Target: AraC-like DNA-binding protein from *Luteibacter rhizovicinus*, MPAIDPRYRRIKSYIEKNLDDSELDAASIQAVFGLSRATLYRLFDEVGGITRYIRDSRLTAAYNHLQQHPSCNLTWLLYELGFASERQFQRSFRARFGVSPAQWRERCRHREDGYECVLDFA

Starting design, an antibody Fv with a heavy chain (HC) and a light chain (LC), each numbered sequentially from its first residue: VH: QVQLVQSGAEVKKPGASVKVSCKASGYSFALQFMNWVRQAPGQGLEWIGVILAPISETWLDQKFKDRVTITVDKSTSTAYMELSSLRSEDTAVYYCARFRRLFPEKNYWGQGTLVTVSS VL: EIVLTQSPATLSLSPGERATLSCRASESVSSGGTSYLNWFQQKPGQPPKLLIHAASTLKSGVPSRFSGSGSGTDFTLTISSLEPEDFAVYFCQQQSKLPLTFGGGTKVEIK

Here is the predicted structure of the unmutated complex.
């Protein structure tokens, strides 16, 4: 039932378009969609709750971006995706994927001919 | 929604400094990556630099490195760009802008601040 | 630094005509299947306005008469049939490397 609720799909799309906002949380989503806390958590229960869904969405975006762009600056990436600090990013990424962001980037880098120094910044 | 509102036009003498402000509203983190760009009259756009507000780190175009300071005041959601040792060729409209690589539709510009340097 | 060269500098055209604008980069602005090349429109007295990102993706709300193409170093903005509001200056921008750079612009003006 929650997975087919039209609000579930709309909230997922909103989250994915707003990962860059470090203030994105359950309360901000409740305000945008006019939902009670109980309703929002019920909608996301099967994915481990809204807070976990947001965190995992950010981590998945980081993982995929590093796979596509192994020369990416990690400091730029973590703040682009709304992480609060490098420590939070490092711990969460390692917990989710079993390797550090740098280890994952290095593994992906060996799979491409040539590097571009794309963004050491921004 | 997100708005970037800049300080008003300034007229300066050569050798002076100017400090342009850019107040962000809408998203509390519009300042996470704040770029500064200028455009001389009838000319193209020239990137000056960017600040990553959470760690107060800046990256500047080499041509401005010795004359530009970019800062933020997180408590007022305001970014600042200060350009020193002004010359007549610094006459331009100065923009603050938010460019996003992973969220490219989140592209926002301030209204611009005309800085005129007259000898 | 990546230099973006736009051509022509000026296009003098009538409404209904097709505009083709070129942007050439001094080195590739593409990586991992993505081209970090944007197109902006600017009208007098206004800040630039994003039209196209990633070389070919239209920003929401931009009319379908605008299209972008290219990869690597050679990029094109096309306006299939000019409307009166399309007479403006167009800039390309790269986000591949810092410093971020812009092309010199192509002015599309009424004939």

Every structure and every binding outcome below is computed, not measured, and any of them could be wrong.

## Round 1: LC Y36Q

Binding with LC Y36Q worsens, according to the prediction, so the starting design remains the running best. Y36 sits in CDR-L1, where its ring packs against the target's H69 and its side chain hydrogen-bonds to the same residue. Q36 has no lasting contact with the target. The whole pose also shifts: HC L52 trades the target's Y79 for W76, HC P54 loses Y79, and HC R100 gives up a hydrogen bond to the backbone of E80. In return, HC F33 reaches F121 and HC N35 hydrogen-bonds to the backbone of A122. With a local loss and a wider shift arriving together, the contacts do not say which one costs more.

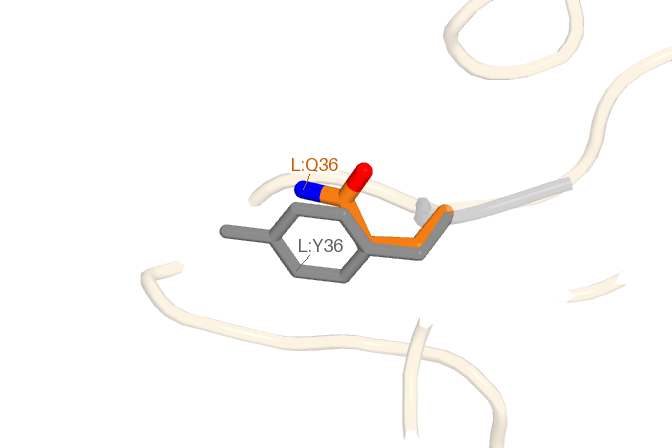
LC Y36Q, with the old side chain in gray and the new one in orange; no target residue, which would be blue, lies close enough to be drawn. Here and below, any dashes link polar atoms that lie close in one sampled model; the discussion ignores those that don't recur across predictions.

## Round 2: LC S96T

The LC S96T variant of this binder is predicted to be a weaker binder than the running best, and it is set aside. S96, in CDR-L3, has no steady contact with the target, and T96 only grazes V118. The swap adds a single methyl group, yet the modelled pose moves. HC F33 gains F121, HC N35 gains a hydrogen bond to the backbone of A122, and HC R98 forms a salt bridge with E80. No contact is clearly lost, so the contacts leave the weaker prediction unexplained. They also show that a longer list of contacts need not mean better binding.

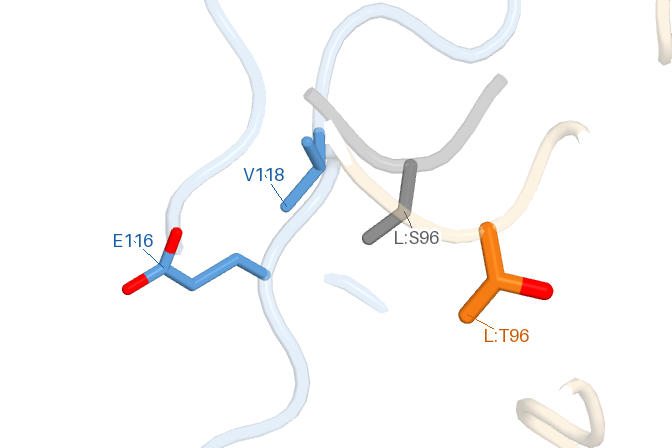
LC S96T, shown with the target's E116 and V118.

## Round 3: LC Y36E

With LC Y36E applied, binding to the target is presumably maintained; the running best stays as it was. This is the position from round 1, and again the packing and the hydrogen bond to the target's H69 disappear, with no steady contact in their place. The difference is that the rest of the interface holds still. The Y36 contact with H69 therefore seems dispensable in itself, and the trouble with Y36Q may lie more in its shifted pose than in the missing ring.

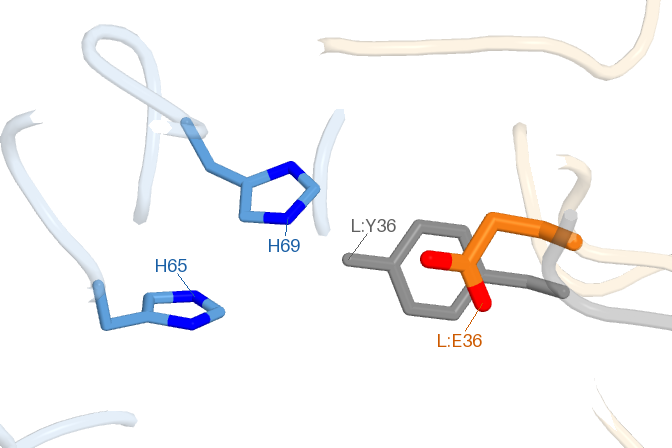
LC Y36E, shown with the target's H65 and H69.

## Round 4: HC R101I

As for HC R101I on this binder, it is predicted to bind the target more tightly, and it is carried forward into the running best. Residue 101 lies in CDR-H3. Both the arginine and the isoleucine pack on the target's W76, and both make a hydrogen bond to E80 through their own backbone, which the swap leaves in place. What changes is the character of the side chain: a charged one gives way to a greasy one. A likely reason for the gain is that isoleucine suits the broad, largely nonpolar face of a tryptophan better than arginine does. The neighboring HC L102 loses its packing on H65, apparently at no great cost.

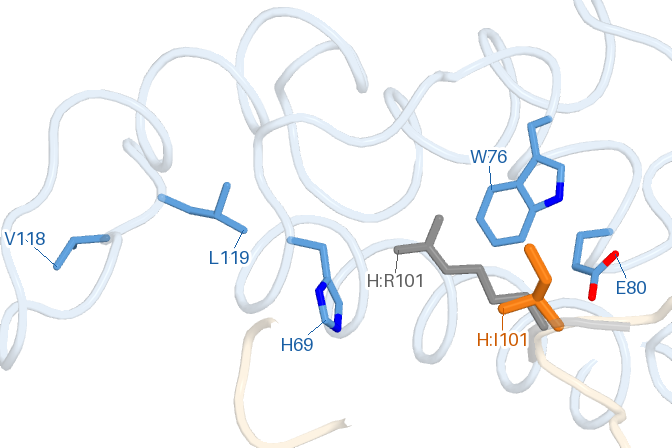
HC R101I, shown with the target's H69, W76, E80, V118 and L119.

## Round 5: HC F103S / LC S31N / LC G32V

Binding with HC F103S/LC S31N/LC G32V is predicted to worsen sharply, and none of the three swaps is kept. HC F103, in CDR-H3, packs on the target's K17, L19, D20, E80 and L81; S103 does little more than brush K17. In CDR-L1, S31 exchanges a hydrogen bond to H69 for one from N31 to the backbone of Q68, while position 32 keeps only a light touch on Q68. The pose shifts as well. HC R98 loses its salt bridge with D20, and HC R100 loses both its salt bridge and its hydrogen bond with E80, though HC F33 gains E80 and HC W59 gains W76. Serine is too small and polar to replace a phenylalanine ring, which probably contributes, but three swaps made together cannot be blamed separately.

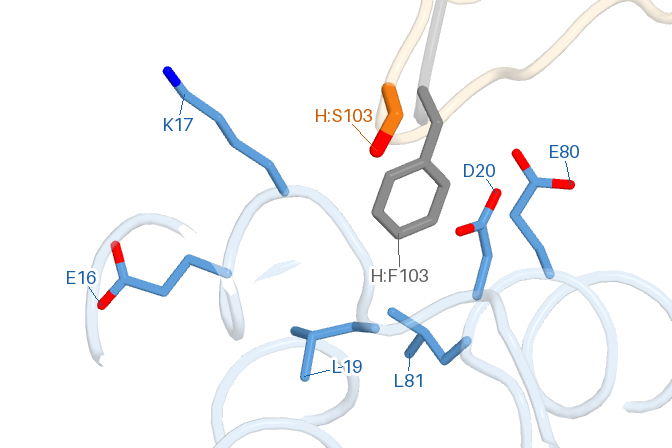
HC F103S, from the triple swap, shown with the target's E16, K17, L19, D20, E80 and L81.

## Round 6: LC S96Y

The LC S96Y variant of this binder is predicted to be no different from the running best, which stays unchanged. Position 96 returns, this time with a large aromatic side chain. Like the serine before it, Y96 finds no steady contact with the target. The one recorded change is distant: HC S28 no longer packs on E23. A big ring adds surface only if it has something to rest on, and in this pose it seems to have nothing.

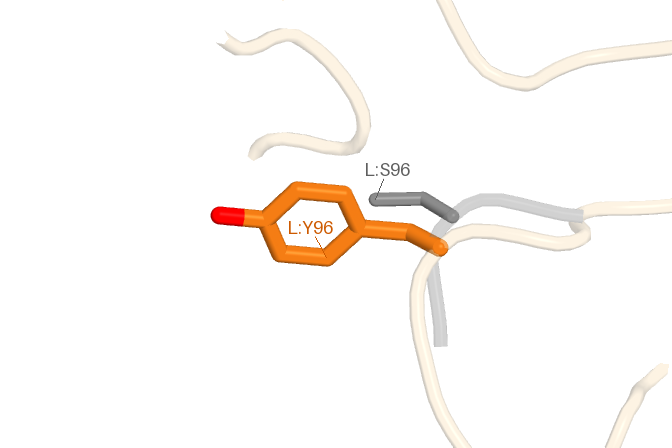
LC S96Y; no target residue lies close enough to be drawn.

## Round 7: HC F99M

With HC F99M applied, binding to the target is presumably enhanced, and the swap joins R101I in the running best. F99 sits in CDR-H3 but does not contact the target steadily, and neither does M99. The recorded differences lie in its neighbors: HC F33 now packs on E80, and HC L102 regains H65. Methionine is more flexible than phenylalanine, so the swap may let the loop settle a little differently, but the contacts only hint at this.

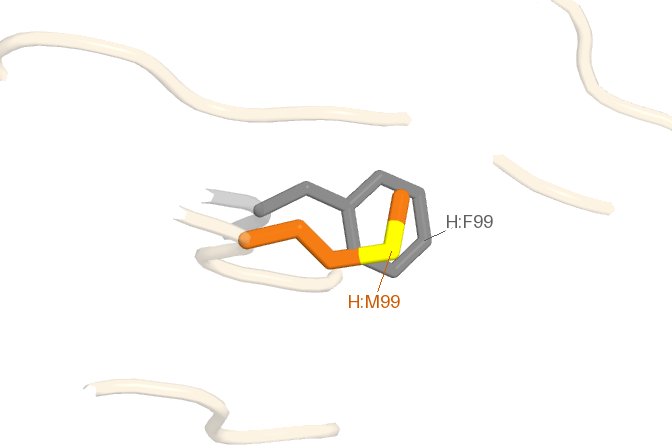
HC F99M; no target residue lies close enough to be drawn.

## Round 8: HC R100G

As for HC R100G on this binder, it is predicted to bind the target about as well as the running best, which is retained. On paper the arginine does a great deal. It packs on the target's D20, forms salt bridges with D20 and E80, and hydrogen-bonds to the backbone of E80. Glycine has no side chain and merely touches E80. That such a loss should cost so little is instructive. Charged groups must shed water to pair, and here that price may roughly cancel the gain.

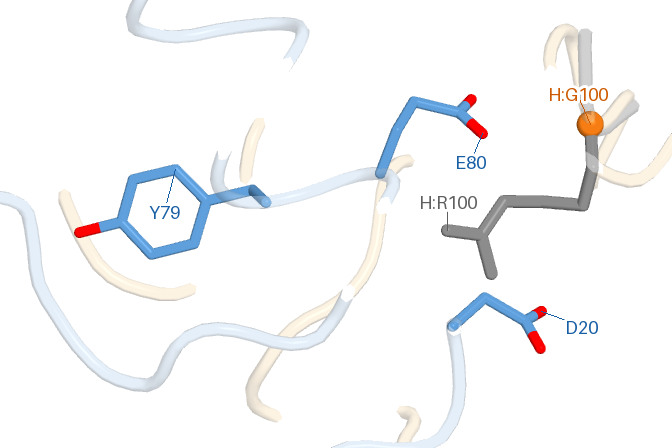
HC R100G, shown with the target's D20, Y79 and E80.

## Round 9: LC K59Q

Binding with LC K59Q worsens in the prediction, and the lysine stays. K59 belongs to CDR-L2 and has no steady contact with the target; nor does Q59. The swap removes a positive charge, but no partner for that charge appears in the model. The only recorded loss is HC L102's packing on H65, which also vanished in round 4, when predicted binding improved. The contacts therefore do not account for this result.

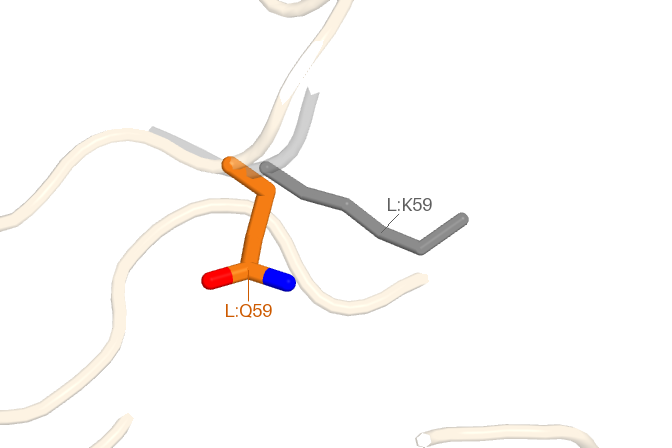
LC K59Q; no target residue lies close enough to be drawn.

## Round 10: HC F103L

The HC F103L variant of this binder is predicted to be a far weaker binder than the running best, so F103 is retained. This swap tests position 103 alone. The phenylalanine packs on the target's K17, L19, D20, E80 and L81, while L103 keeps only D20. Farther away, HC S28 loses a hydrogen bond to E23, and HC L102 loses its backbone hydrogen bond to E80. Leucine is greasy too, so greasiness alone does not seem to be enough; the likely need is for the larger, flat aromatic ring.

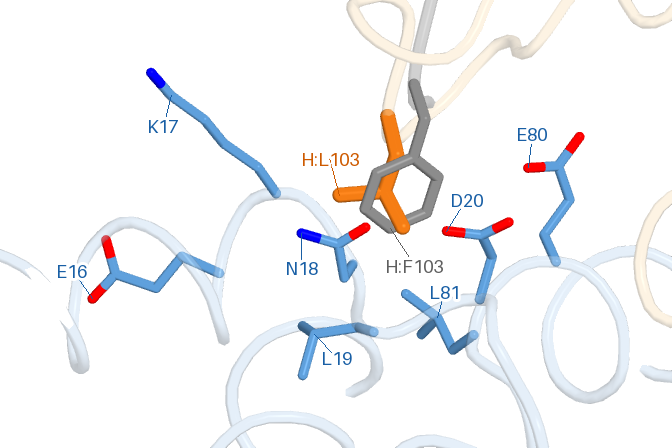
HC F103L, shown with the target's E16, K17, N18, L19, D20, E80 and L81.

## Round 11: HC L102H

With HC L102H applied, binding to the target is presumably much reduced, and the running best stands. L102, in CDR-H3, packs on the target's H65, W76, E80 and L81 and makes a backbone hydrogen bond to E80. With histidine there, the model does not settle on a trustworthy arrangement, so the new contacts cannot be compared with the old. A plausible reason is polarity: histidine is a poorer match than leucine for a site lined partly by W76 and L81.

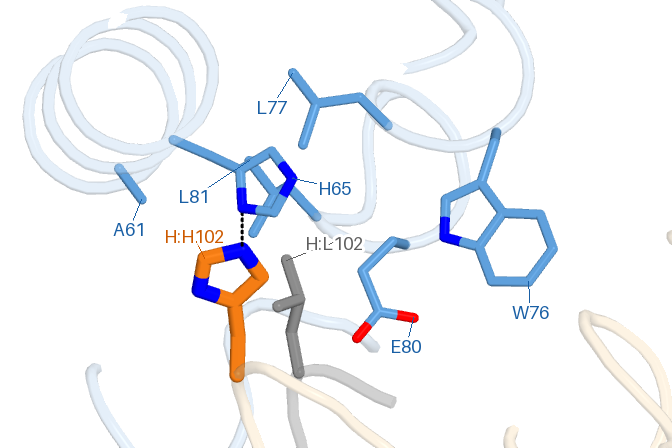
HC L102H, shown with the target's A61, H65, W76, L77, E80 and L81.

## Round 12: HC R100G / LC Q95N / LC S96Y

As for HC R100G/LC Q95N/LC S96Y on this binder, the combination is predicted to bind the target just like the running best, and it is not adopted. G100 again gives up the arginine's contacts with D20 and E80. In CDR-L3, position 95 has no steady contact before or after, but Y96 now packs on H69 and hydrogen-bonds to it through its backbone. The pose shifts, and CDR-L1 moves with it: S31 hydrogen-bonds to the backbone of Q68, G32 pairs with Q68 backbone to backbone, and Y36 exchanges its hydrogen bond to H69 for packing on H65. The new light-chain contacts may offset the lost heavy-chain ones, though the three swaps cannot be separated here.

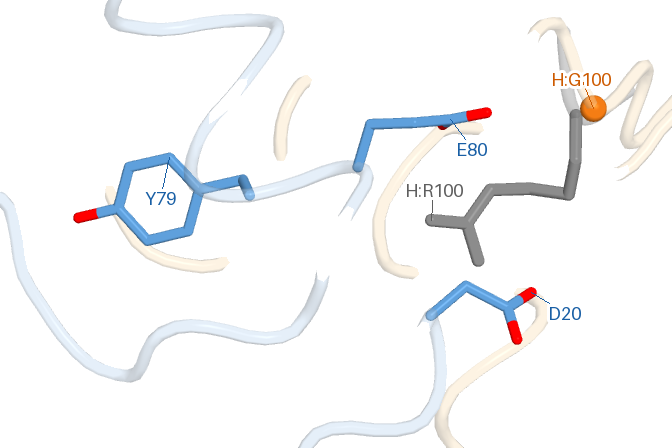
HC R100G, from the triple swap, shown with the target's D20, Y79 and E80.

## Round 13: HC F33W

Binding with HC F33W is predicted to worsen sharply, and F33 stays. In CDR-H1, the phenylalanine packs on the target's W76, Y79 and E80. The larger tryptophan holds only W76, and HC L102 loses H65. Both side chains are aromatic, so size is the likelier problem: the bulkier ring system probably does not fit where phenylalanine does.

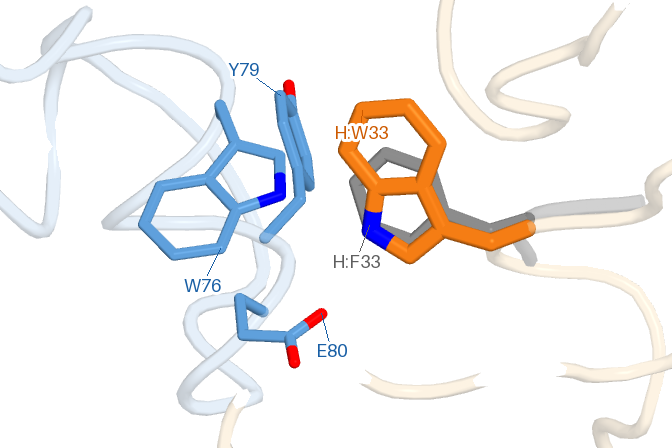
HC F33W, shown with the target's W76, Y79 and E80.

## Round 14: HC R98S / LC G32R / LC S96Y

The HC R98S/LC G32R/LC S96Y variant of this binder is predicted to be a stronger binder than the running best, and all three swaps are carried forward. HC R98 gives up its salt bridge with the target's D20, and S98 puts nothing steady in its place. In CDR-L1, G32 had only grazed Q68 and H69; R32 packs on Q68 and P70, and its side chain hydrogen-bonds to the backbone of Q67 and C108. Y96 packs on H69. HC V50 and HC W59 both gain W76, while HC S28 loses its hydrogen bond to E23. The long, polar arginine at LC 32 makes the most new contacts and may well help, but the swaps came together and the credit stays shared.

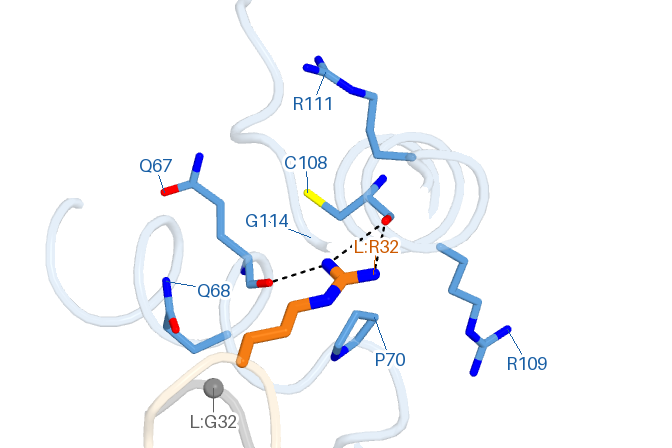
LC G32R, from the triple swap, shown with the target's Q67, Q68, P70, C108, R109, R111 and G114.

## Round 15: HC Q32P

With HC Q32P applied, binding to the target is presumably maintained, and Q32 is kept. This CDR-H1 residue has no steady contact, and P32 only skims Y79. Around it, contacts are exchanged: HC L102 gains W76, HC F103 gains E80 and LC T34 hydrogen-bonds to Q68, while HC V50 and HC W59 let go of W76. These gains and losses may simply balance.

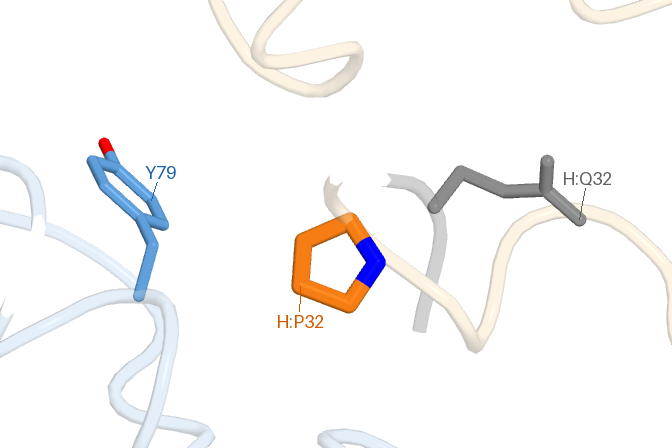
HC Q32P, shown with the target's Y79.

## Round 16: LC Y96N

As for LC Y96N on this binder, it is predicted to bind the target just like the running best, which remains as it was. Y96 packs on the target's H69; N96 leaves it and lightly touches E116, C117 and V118 instead. HC L102 gains W76 and HC F103 gains E80, while HC V50 loses W76. The ring on H69 therefore seems to add little, which suggests that Y96 was not the main source of the gain in round 14.

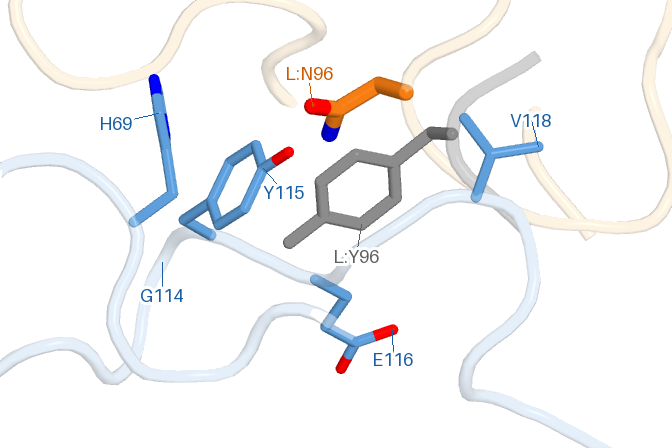
LC Y96N, shown with the target's H69, G114, Y115, E116 and V118.

## The best design and its lessons

The overall best is the round 14 design, which carries HC R98S/F99M/R101I and LC G32R/S96Y. It is predicted to bind far better than the starting design: VH: QVQLVQSGAEVKKPGASVKVSCKASGYSFALQFMNWVRQAPGQGLEWIGVILAPISETWLDQKFKDRVTITVDKSTSTAYMELSSLRSEDTAVYYCASMRILFPEKNYWGQGTLVTVSS VL: EIVLTQSPATLSLSPGERATLSCRASESVSSRGTSYLNWFQQKPGQPPKLLIHAASTLKSGVPSRFSGSGSGTDFTLTISSLEPEDFAVYFCQQQYKLPLTFGGGTKVEIK

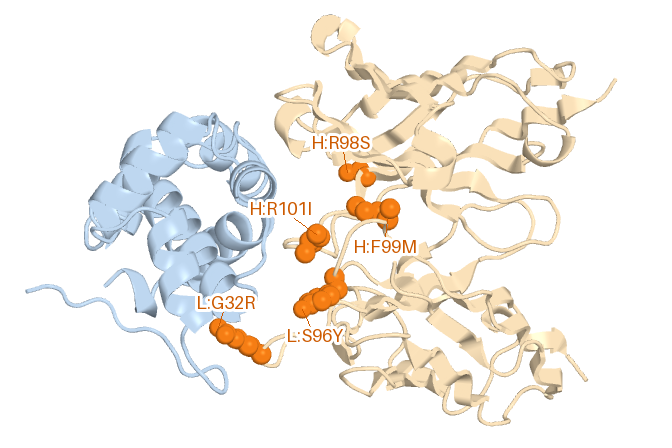
The whole final complex, with the target in pale blue, the binder in pale orange, and the side chains that differ from the start as orange spheres.

The predictions favor a binder that builds its interface on CDR-H3 and CDR-H1, against the target's W76, Y79, E80 and L81 and the nearby stretch from K17 to D20. HC 103 needs a phenylalanine ring, since leucine alone fares far worse. HC 33 also favors phenylalanine, and tryptophan appears too large. HC 102 favors greasy leucine over histidine, and HC 101 favors isoleucine over arginine beside W76. HC L52, P54 and I55 line Y79, and K106 pairs with D20, but none of these was varied.

Charge deserves less trust than it invites. HC R100 can become glycine with little predicted change, and the salt bridge of HC R98 is lost within a combination that improves. On the light chain, arginine at 32 looks promising but was never tested alone. Position 36 tolerates glutamate but not glutamine, and position 96 accepts tyrosine or asparagine in the contexts tried, whereas threonine weakens the starting design.

The predictions advise against shrinking F103, enlarging F33 or putting a polar side chain at 102. They also caution against assuming that residues without contacts are free to change: HC F99M helps and LC K59Q hurts, though neither position touches the target steadily.